# Mutations in a minibinder against a putative Neolewinella transposase

The target is a putative transposase from Neolewinella, possibly a single domain of it.

Target sequence: MYYPNVIYHVYNQSINSEVVYRQEEFYHLFLRKLRKQILPVADIFCYCLMPTHFHLQLIPKQAGIEIQMAGLKPSKQQVIHATFRSLLSSYTRRVNPQYERRGSLFRKTQYEPAYKDFIPESWELVEERPFTQYVPYIRHCFDYIHYNPVKAGLVECAADWPYSSASDWAGLREGTLCNYALAEKLIGVRRR

Starting binder sequence: MDDEPFLEYVKETLEEKFKEGKFPQKGLYLFYRKLKASGDFPEEFLSELEAFIDALVEADDAAR

The predicted pose of the binder on its target:
Amino acid sequence: MYYPNVIYHVYNQSINSEVVYRQEEFYHLFLRKLRKQILPVADIFCYCLMPTHFHLQLIPKQAGIEIQMAGLKPSKQQVIHATFRSLLSSYTRRVNPQYERRGSLFRKTQYEPAYKDFIPESWELVEERPFTQYVPYIRHCFDYIHYNPVKAGLVECAADWPYSSASDWAGLREGTLCNYALAEKLIGVRRR
Amino acid sequence: MDDEPFLEYVKETLEEKFKEGKFPQKGLYLFYRKLKASGDFPEEFLSELEAFIDALVEADDAAR
């Protein structure tokens, strides 16, 4: 369940590690769906579209945490969950004919607080752990998302991957998908 | 958007672990001192966290 005022790492892996963005136009299609469908329910801090999966860091808006209504009856699902399912389903329906395939393309979308495990289980562990594992964990998640293409060997510099927000945050591109001001305020990252 | 979600998470989690006995009073201050020593946190964040810990400790002492 998504909670208000919690920053999340949201990610999804393709079924059988299939390539989900087989041409440049499909990366752009997915980004347009993020803008149209996700921004009404969450603020995005950073993103990375990998060939077989995606990563987002986001904070839900109030509209996203509310329970979706099915006519006069509440569903058991928050609007943001339904929105991700609808987005992935519509993308899959658009690309399946082009890929000559059928069925689901994505596994179930996963989400976790971007600072999960920041505070140790007990106080005795505070002294045992390297400090850098705690601070700033949200910024580590942010950097991890941008570093994914470098780690995968797709590019040598994070800002060279066209399908992440790294070049936007570096001031090399003027993308508007990320809420720079809110991310700077809440997690202390700086846009160049 | 005046609230800081990360600071709220830290406060709530420390309070929960304090009430569960996972973090005694000295454990709360140990965690605070490690954050302060890192140099990675704004002074405003550290000041609010210290004030929160002080309030938890004061309330605990008063209940004894």

All structures and effects on binding described here are computed, and none has been tested by experiment.

1. The first round makes M1R, E8T, L14K and F31M in the starting binder, and the variant ranks lower. The model places neither sequence reliably on the target, so contacts cannot explain the difference. The starting design remains the current lead.

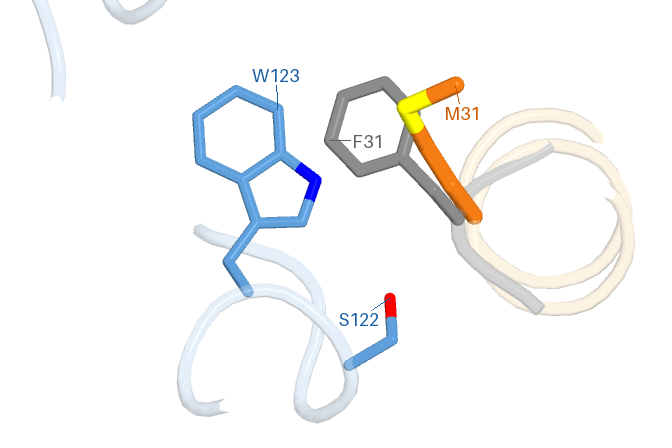
Binder mutation F31M is shown near target S122 and W123, with the old side chain in gray, the new one in orange and the target's residues in blue. Here and below, any dashes link polar atoms that lie close in one sampled model; the discussion ignores those that don't recur across predictions.

2. F6W, K22R, F31K and S38I together come out behind in the prediction. The binder still has no well-defined position. Replacing a helical phenylalanine with lysine may cost hydrophobic packing, but that mutation is not tested alone.

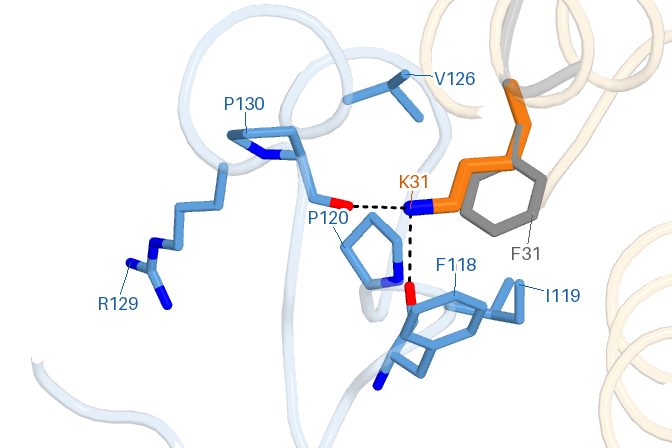
Binder mutation F31K is shown with target F118, I119, P120 and V126.

3. With D2G, E8D, F23E and K34M, the binder is less likely to bind, by the model. Its placement remains uncertain, leaving no dependable contacts to compare, and all four mutations are dropped.

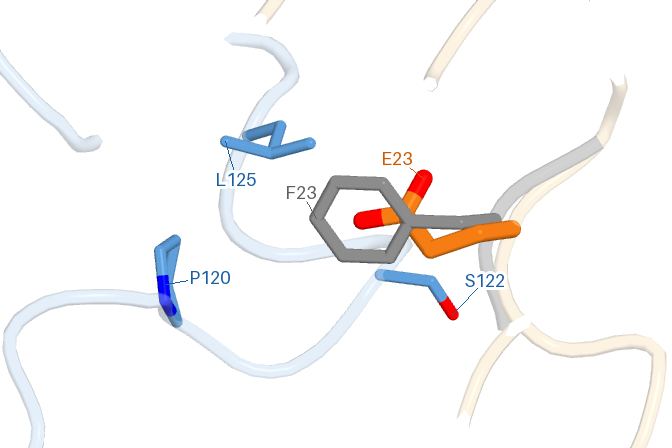
Binder mutation F23E is shown with target P120, S122 and L125.

4. D3H alone leaves the ranking about level. The histidine, early in the binder's first helix, finds no consistent partner on the target, and the current lead keeps its aspartate.

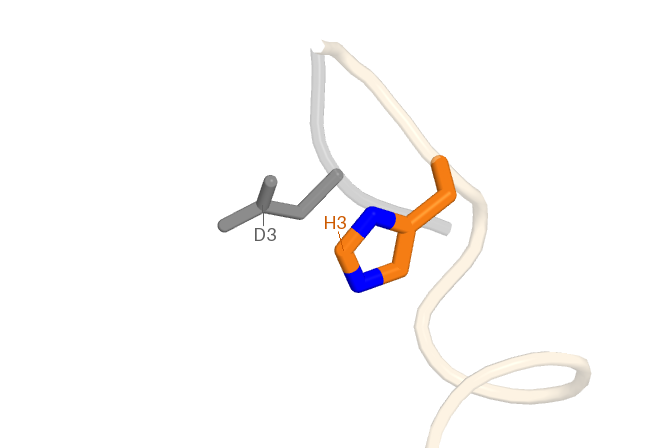
Binder mutation D3H is shown with no target residue close enough to draw.

5. D2L, F6V, T13Q and K26R improve the modelled interface greatly. The previously unplaced binder now has a well-defined position. Along its first helix, L2 lies against target I7 and Y134, V6 meets target Y115, F118 and Y134, and Q13 rests on target I119. In its second helix, R26 lies against target W123. Leucine plausibly suits a nonpolar patch better than aspartate, and valine may fit among aromatic rings that phenylalanine would crowd, although no single mutation can be credited. All four enter the current lead.

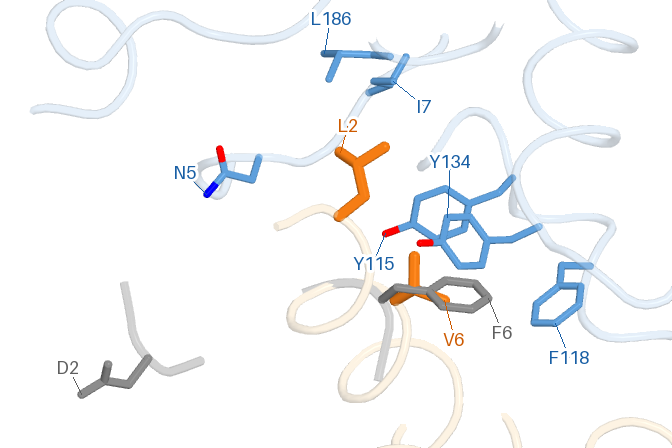
Binder mutations F6V and D2L are shown with target I7, Y115, F118, Y134 and L186.

6. L35F, in the second helix, ranks lower than the current lead. Both leucine and phenylalanine touch target F118, but the variant loses the contact between binder F31 and that same ring. The larger side chain seems to compete with its neighbour for room, and leucine is kept.

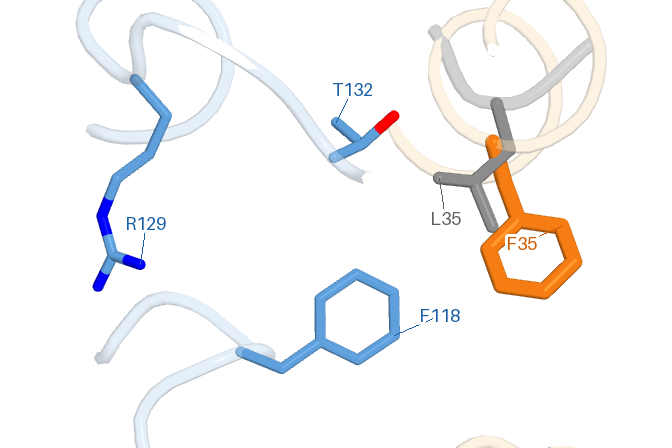
Binder mutation L35F is shown with target F118, R129 and T132.

7. The modelled interface deteriorates sharply with F23D. In the current lead, F23 extends from the loop between the first two helices onto target P120, S122, W123 and V126. With aspartate, the binder can no longer be placed reliably. A short, charged side chain probably cannot cover this largely nonpolar surface and is costly to remove from water.

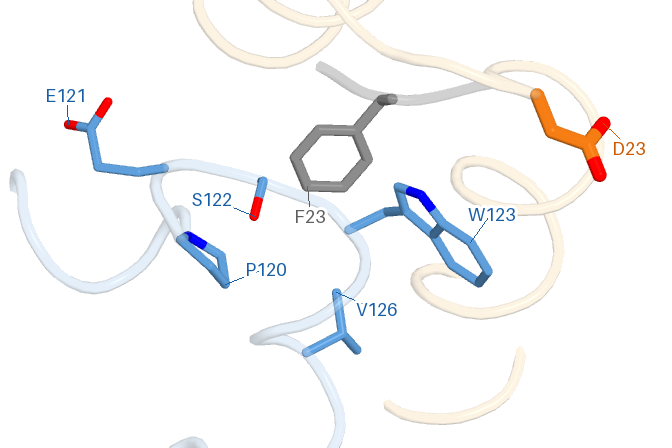
Binder mutation F23D is shown with target P120, E121, S122, W123 and V126.

8. V6R comes out far behind in the prediction. The valine nestles among target Y115, F118 and Y134, whereas the arginine variant has no settled binding position. Arginine can stack on exposed rings, but its length and charge appear ill-suited to this cluster.

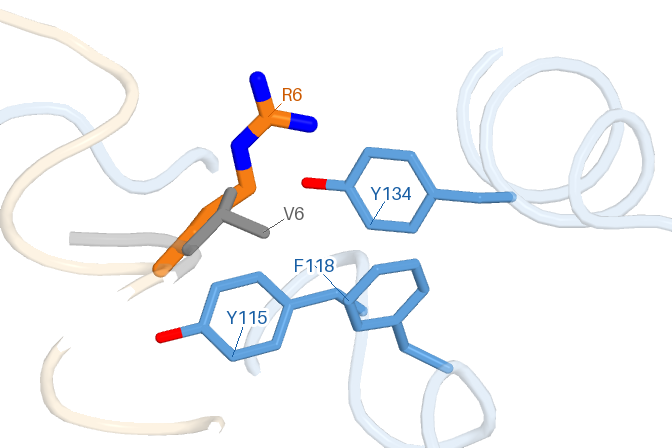
Binder mutation V6R is shown with target Y115, F118 and Y134.

9. A variant carrying L2Y, R26S, K34Q and D40Y is much less likely to bind, by the model, and its placement becomes uncertain. In the current lead, K34 of the second helix forms a salt bridge with target E127, hydrogen-bonds to the backbone of target V126 and E127, and touches target T132. Neutral glutamine cannot keep the charge pairing. The other mutations alter side chains that meet target I7 and Y134 (binder L2), W123 (binder R26) and Q133 (binder D40), so the cause may be shared.

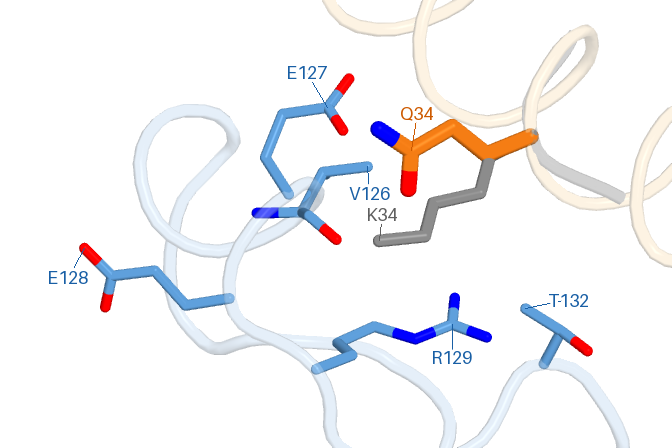
Binder mutation K34Q is shown with target V126, E127, R129 and T132.

10. Combining D3F, L30A, K34Q and D40Y ranks far lower. The binder shifts on the target. Its D3 had hydrogen-bonded to target Y134, while F3 meets target I138 and I187 and makes a backbone hydrogen bond with target L186. Binder L30 had covered target W123, V126 and E127, but alanine only grazes the last two. Binder Q34 moves to target F131, giving up the salt bridge, and binder Y40 lies on target V135 and P136. Binder L2 also leaves target I7 and Y134. The new nonpolar contacts apparently do not make up for those lost.

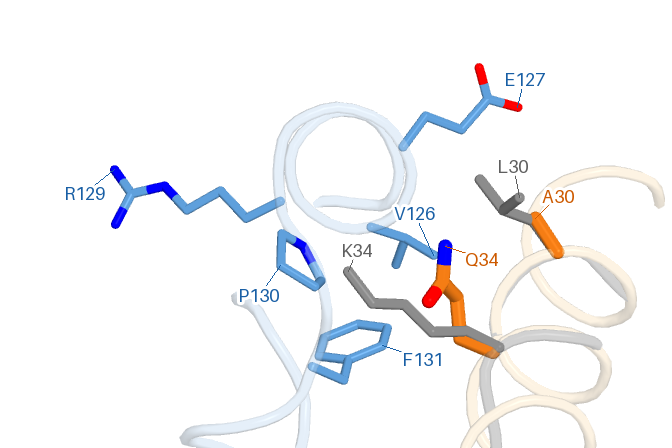
Binder mutations K34Q and L30A are shown with target V126, E127, R129, P130 and F131.

11. E4R comes out ahead in the prediction and joins the current lead. Neither side chain at this first-helix position touches the target consistently. Elsewhere, binder L2 gains target L186, binder M1 leaves target N5, and binder K34 releases target V126 while keeping its salt bridge. These changes do not clearly explain the gain, which might be an indirect effect of reversing a charge at the binder's acidic N-terminus.

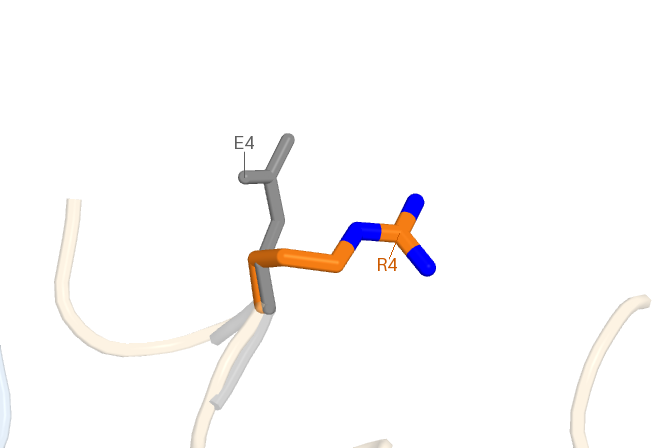
Binder mutation E4R is shown with no target residue near enough to draw.

12. With V10A, K22E, K34Y and F41R, the modelled interface deteriorates severely. No dependable placement remains. In the current lead, V10 touches target F118 and I119, and loop residue F41 lies against target F118, Q133 and Y134. Binder K22 and K34 form salt bridges with target E121 and E127, respectively. The mutations remove both positive charges, put an acid where it could repel target E121, and shrink or charge two nonpolar side chains. Any of these could contribute.

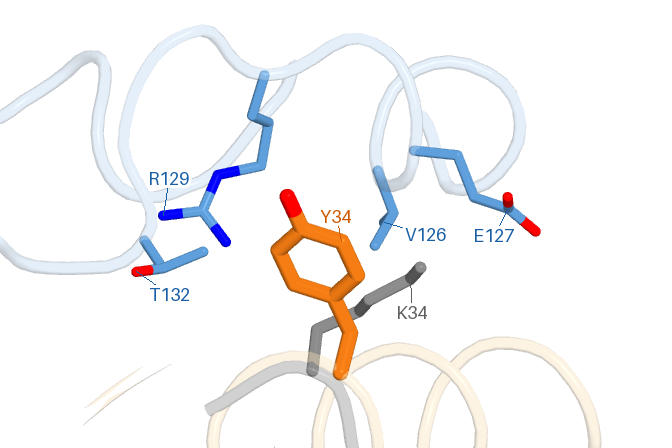
Binder mutation K34Y is shown with target V126, E127, R129 and T132.

13. The single mutation P5V ranks far below the current lead. The proline touches target N5 and V6, while valine retains only target V6. Binder D40 gains hydrogen bonds to target T132 and Q133. Such modest contact changes hardly account for so large a drop. Proline's rigid ring may help shape the start of the first helix.

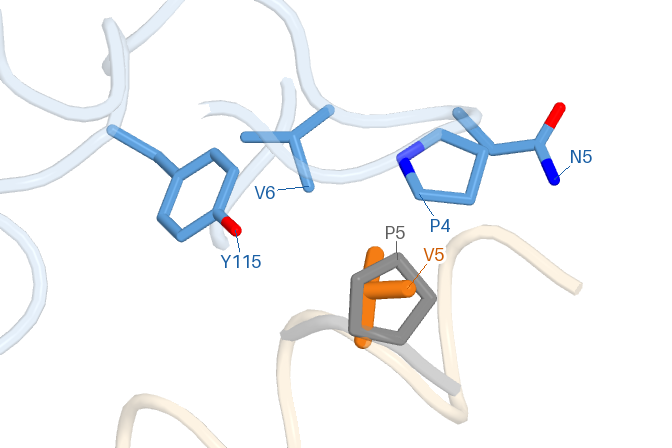
Binder mutation P5V is shown with target P4, N5, V6 and Y115.

14. S38Q makes the binder far less likely to bind, by the model. The serine, late in the second helix, only brushes target T132, whereas glutamine reaches target F131. Binder K34 meanwhile loses its salt bridge with target E127 and turns to target V126 and its backbone. The longer side chain may reseat the helix, gaining a contact at the expense of a charge pair.

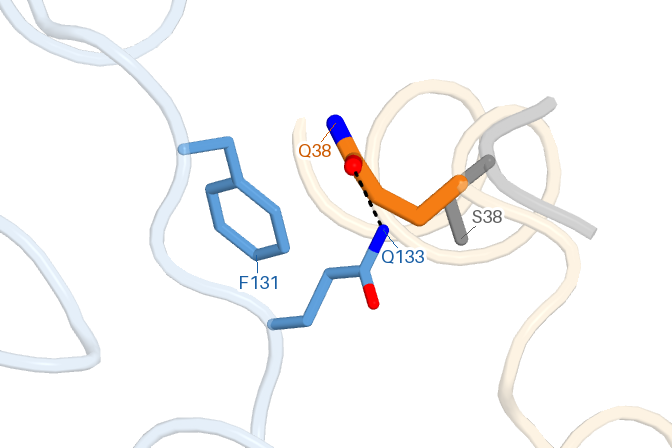
Binder mutation S38Q is shown with target F131 and Q133.

15. Y9W, L30G, K34I and S38T fall far behind in the prediction. The variant cannot be positioned with confidence. In the current lead, Y9 of the first helix fits against target P113, Y115, K116 and I119, where tryptophan may be too bulky. Glycine removes the side chain covering target W123 and V126 and tends to weaken helices, while isoleucine cannot pair with target E127. These effects, and that of the threonine, cannot be separated.

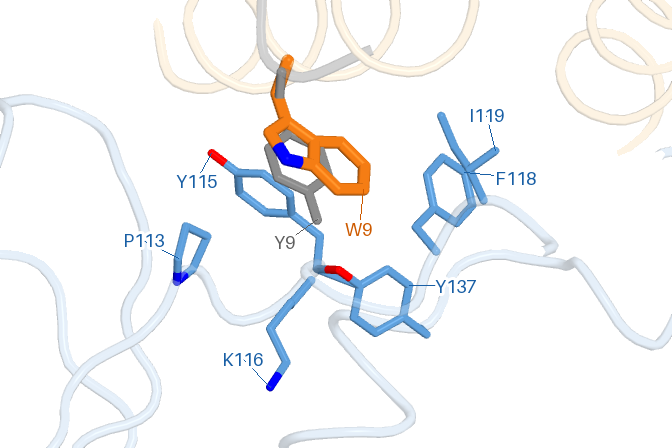
Binder mutation Y9W is shown with target P113, Y115, K116 and I119.

16. The variant with P5A, F23M, L30V and F31Y ranks much lower. It too lacks a defined position. Binder F31 of the second helix normally rests on target F118, I119, P120 and V126, a nonpolar surface that may accommodate a tyrosine hydroxyl poorly. The proline is also lost, and both side chains replaced beside target W123 change shape, suggesting that hydrophobicity alone is not enough.

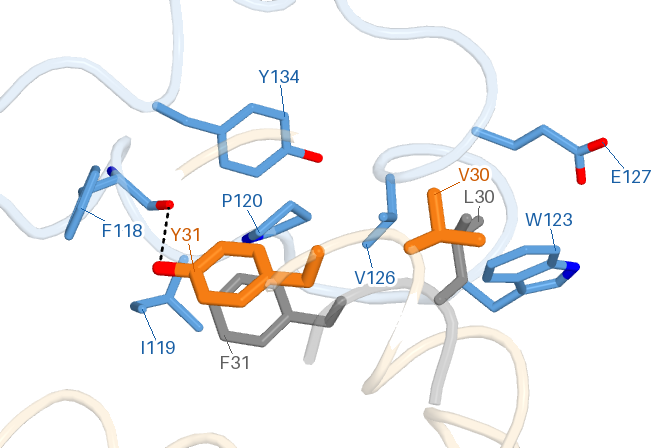
Binder mutations F31Y and L30V are shown with target F118, I119, P120, W123 and V126.

17. L2M, V10F, K22I and F23W cause a steep deterioration of the modelled interface. The binder's placement is again unresolved. Phenylalanine may overfill the space beside target F118 and I119, and tryptophan the site at target P120 and W123. Isoleucine forfeits the salt bridge to target E121, and methionine replaces the leucine lying on target I7, Y134 and L186. Their individual costs are unknown.

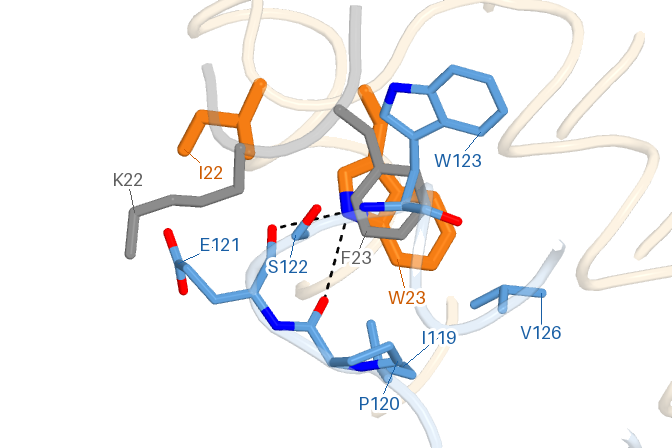
Binder mutations F23W and K22I are shown with target P120, E121, S122, W123 and V126.

18. P5I, V6M, G27I and F31Y come out far behind the current lead in the prediction. The model finds no reliable arrangement. Binder G27, in the second helix, just skims target W123, so isoleucine could collide there, while methionine may crowd the aromatic cluster around binder V6. The loss of proline and the added hydroxyl at position 31 could also matter.

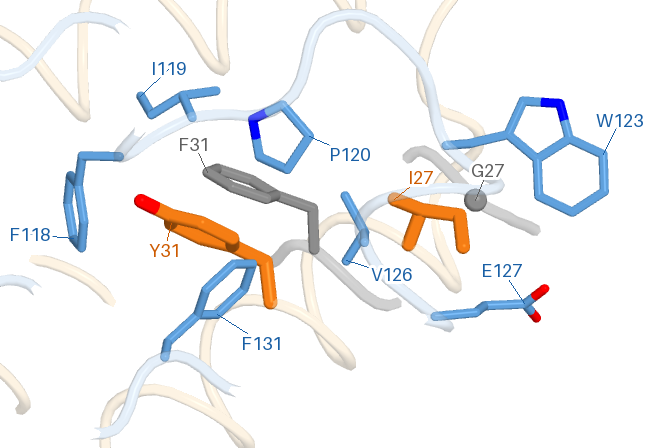
Binder mutations F31Y and G27I are shown with target F118, I119, P120, W123 and V126.

The best design overall comes from round 11. It carries D2L, E4R, F6V, T13Q and K26R, ranks far above the start and has a confidently predicted interface.

Final binder sequence: MLDRPVLEYVKEQLEEKFKEGKFPQRGLYLFYRKLKASGDFPEEFLSELEAFIDALVEADDAAR

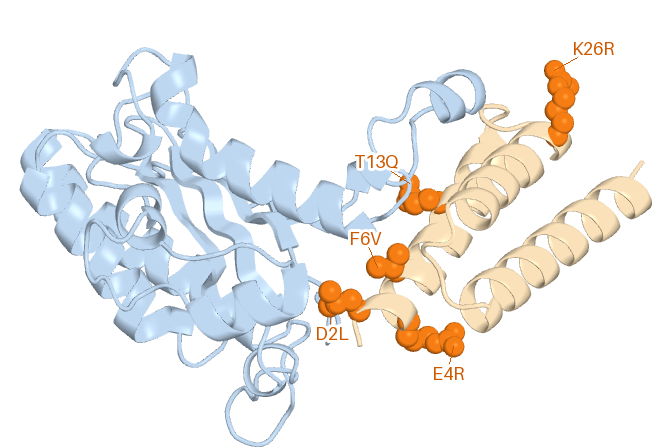
The final complex is shown with the target in pale blue, the binder in pale orange and side chains that differ from the start as orange spheres.

The predictions favor closely fitted nonpolar side chains over two neighbouring target surfaces. Around target Y115, F118, I119 and Y134, the binder presents a compact valine at 6 and at 10, leucine at 2 and 35, and aromatic rings at 9, 31 and 41. Around target P120, W123 and V126, it presents F23 and L30, flanked by P24 and R26. At the edges, the favored design pairs its K17 and K22 with target E121 and its K34 with target E127, and hydrogen-bonds its D3 to target Y134.

Single mutations give the firmest guidance. The model prefers proline to valine at binder position 5 and arginine to glutamate at 4, though contacts explain neither well. It disfavors an arginine at 6, an acid at 23, and the larger side chains tried at 35 and 38. Combined mutations suggest, less certainly, keeping the salt-bridging lysines, leaving position 27 small and preserving the shapes of L30 and F31.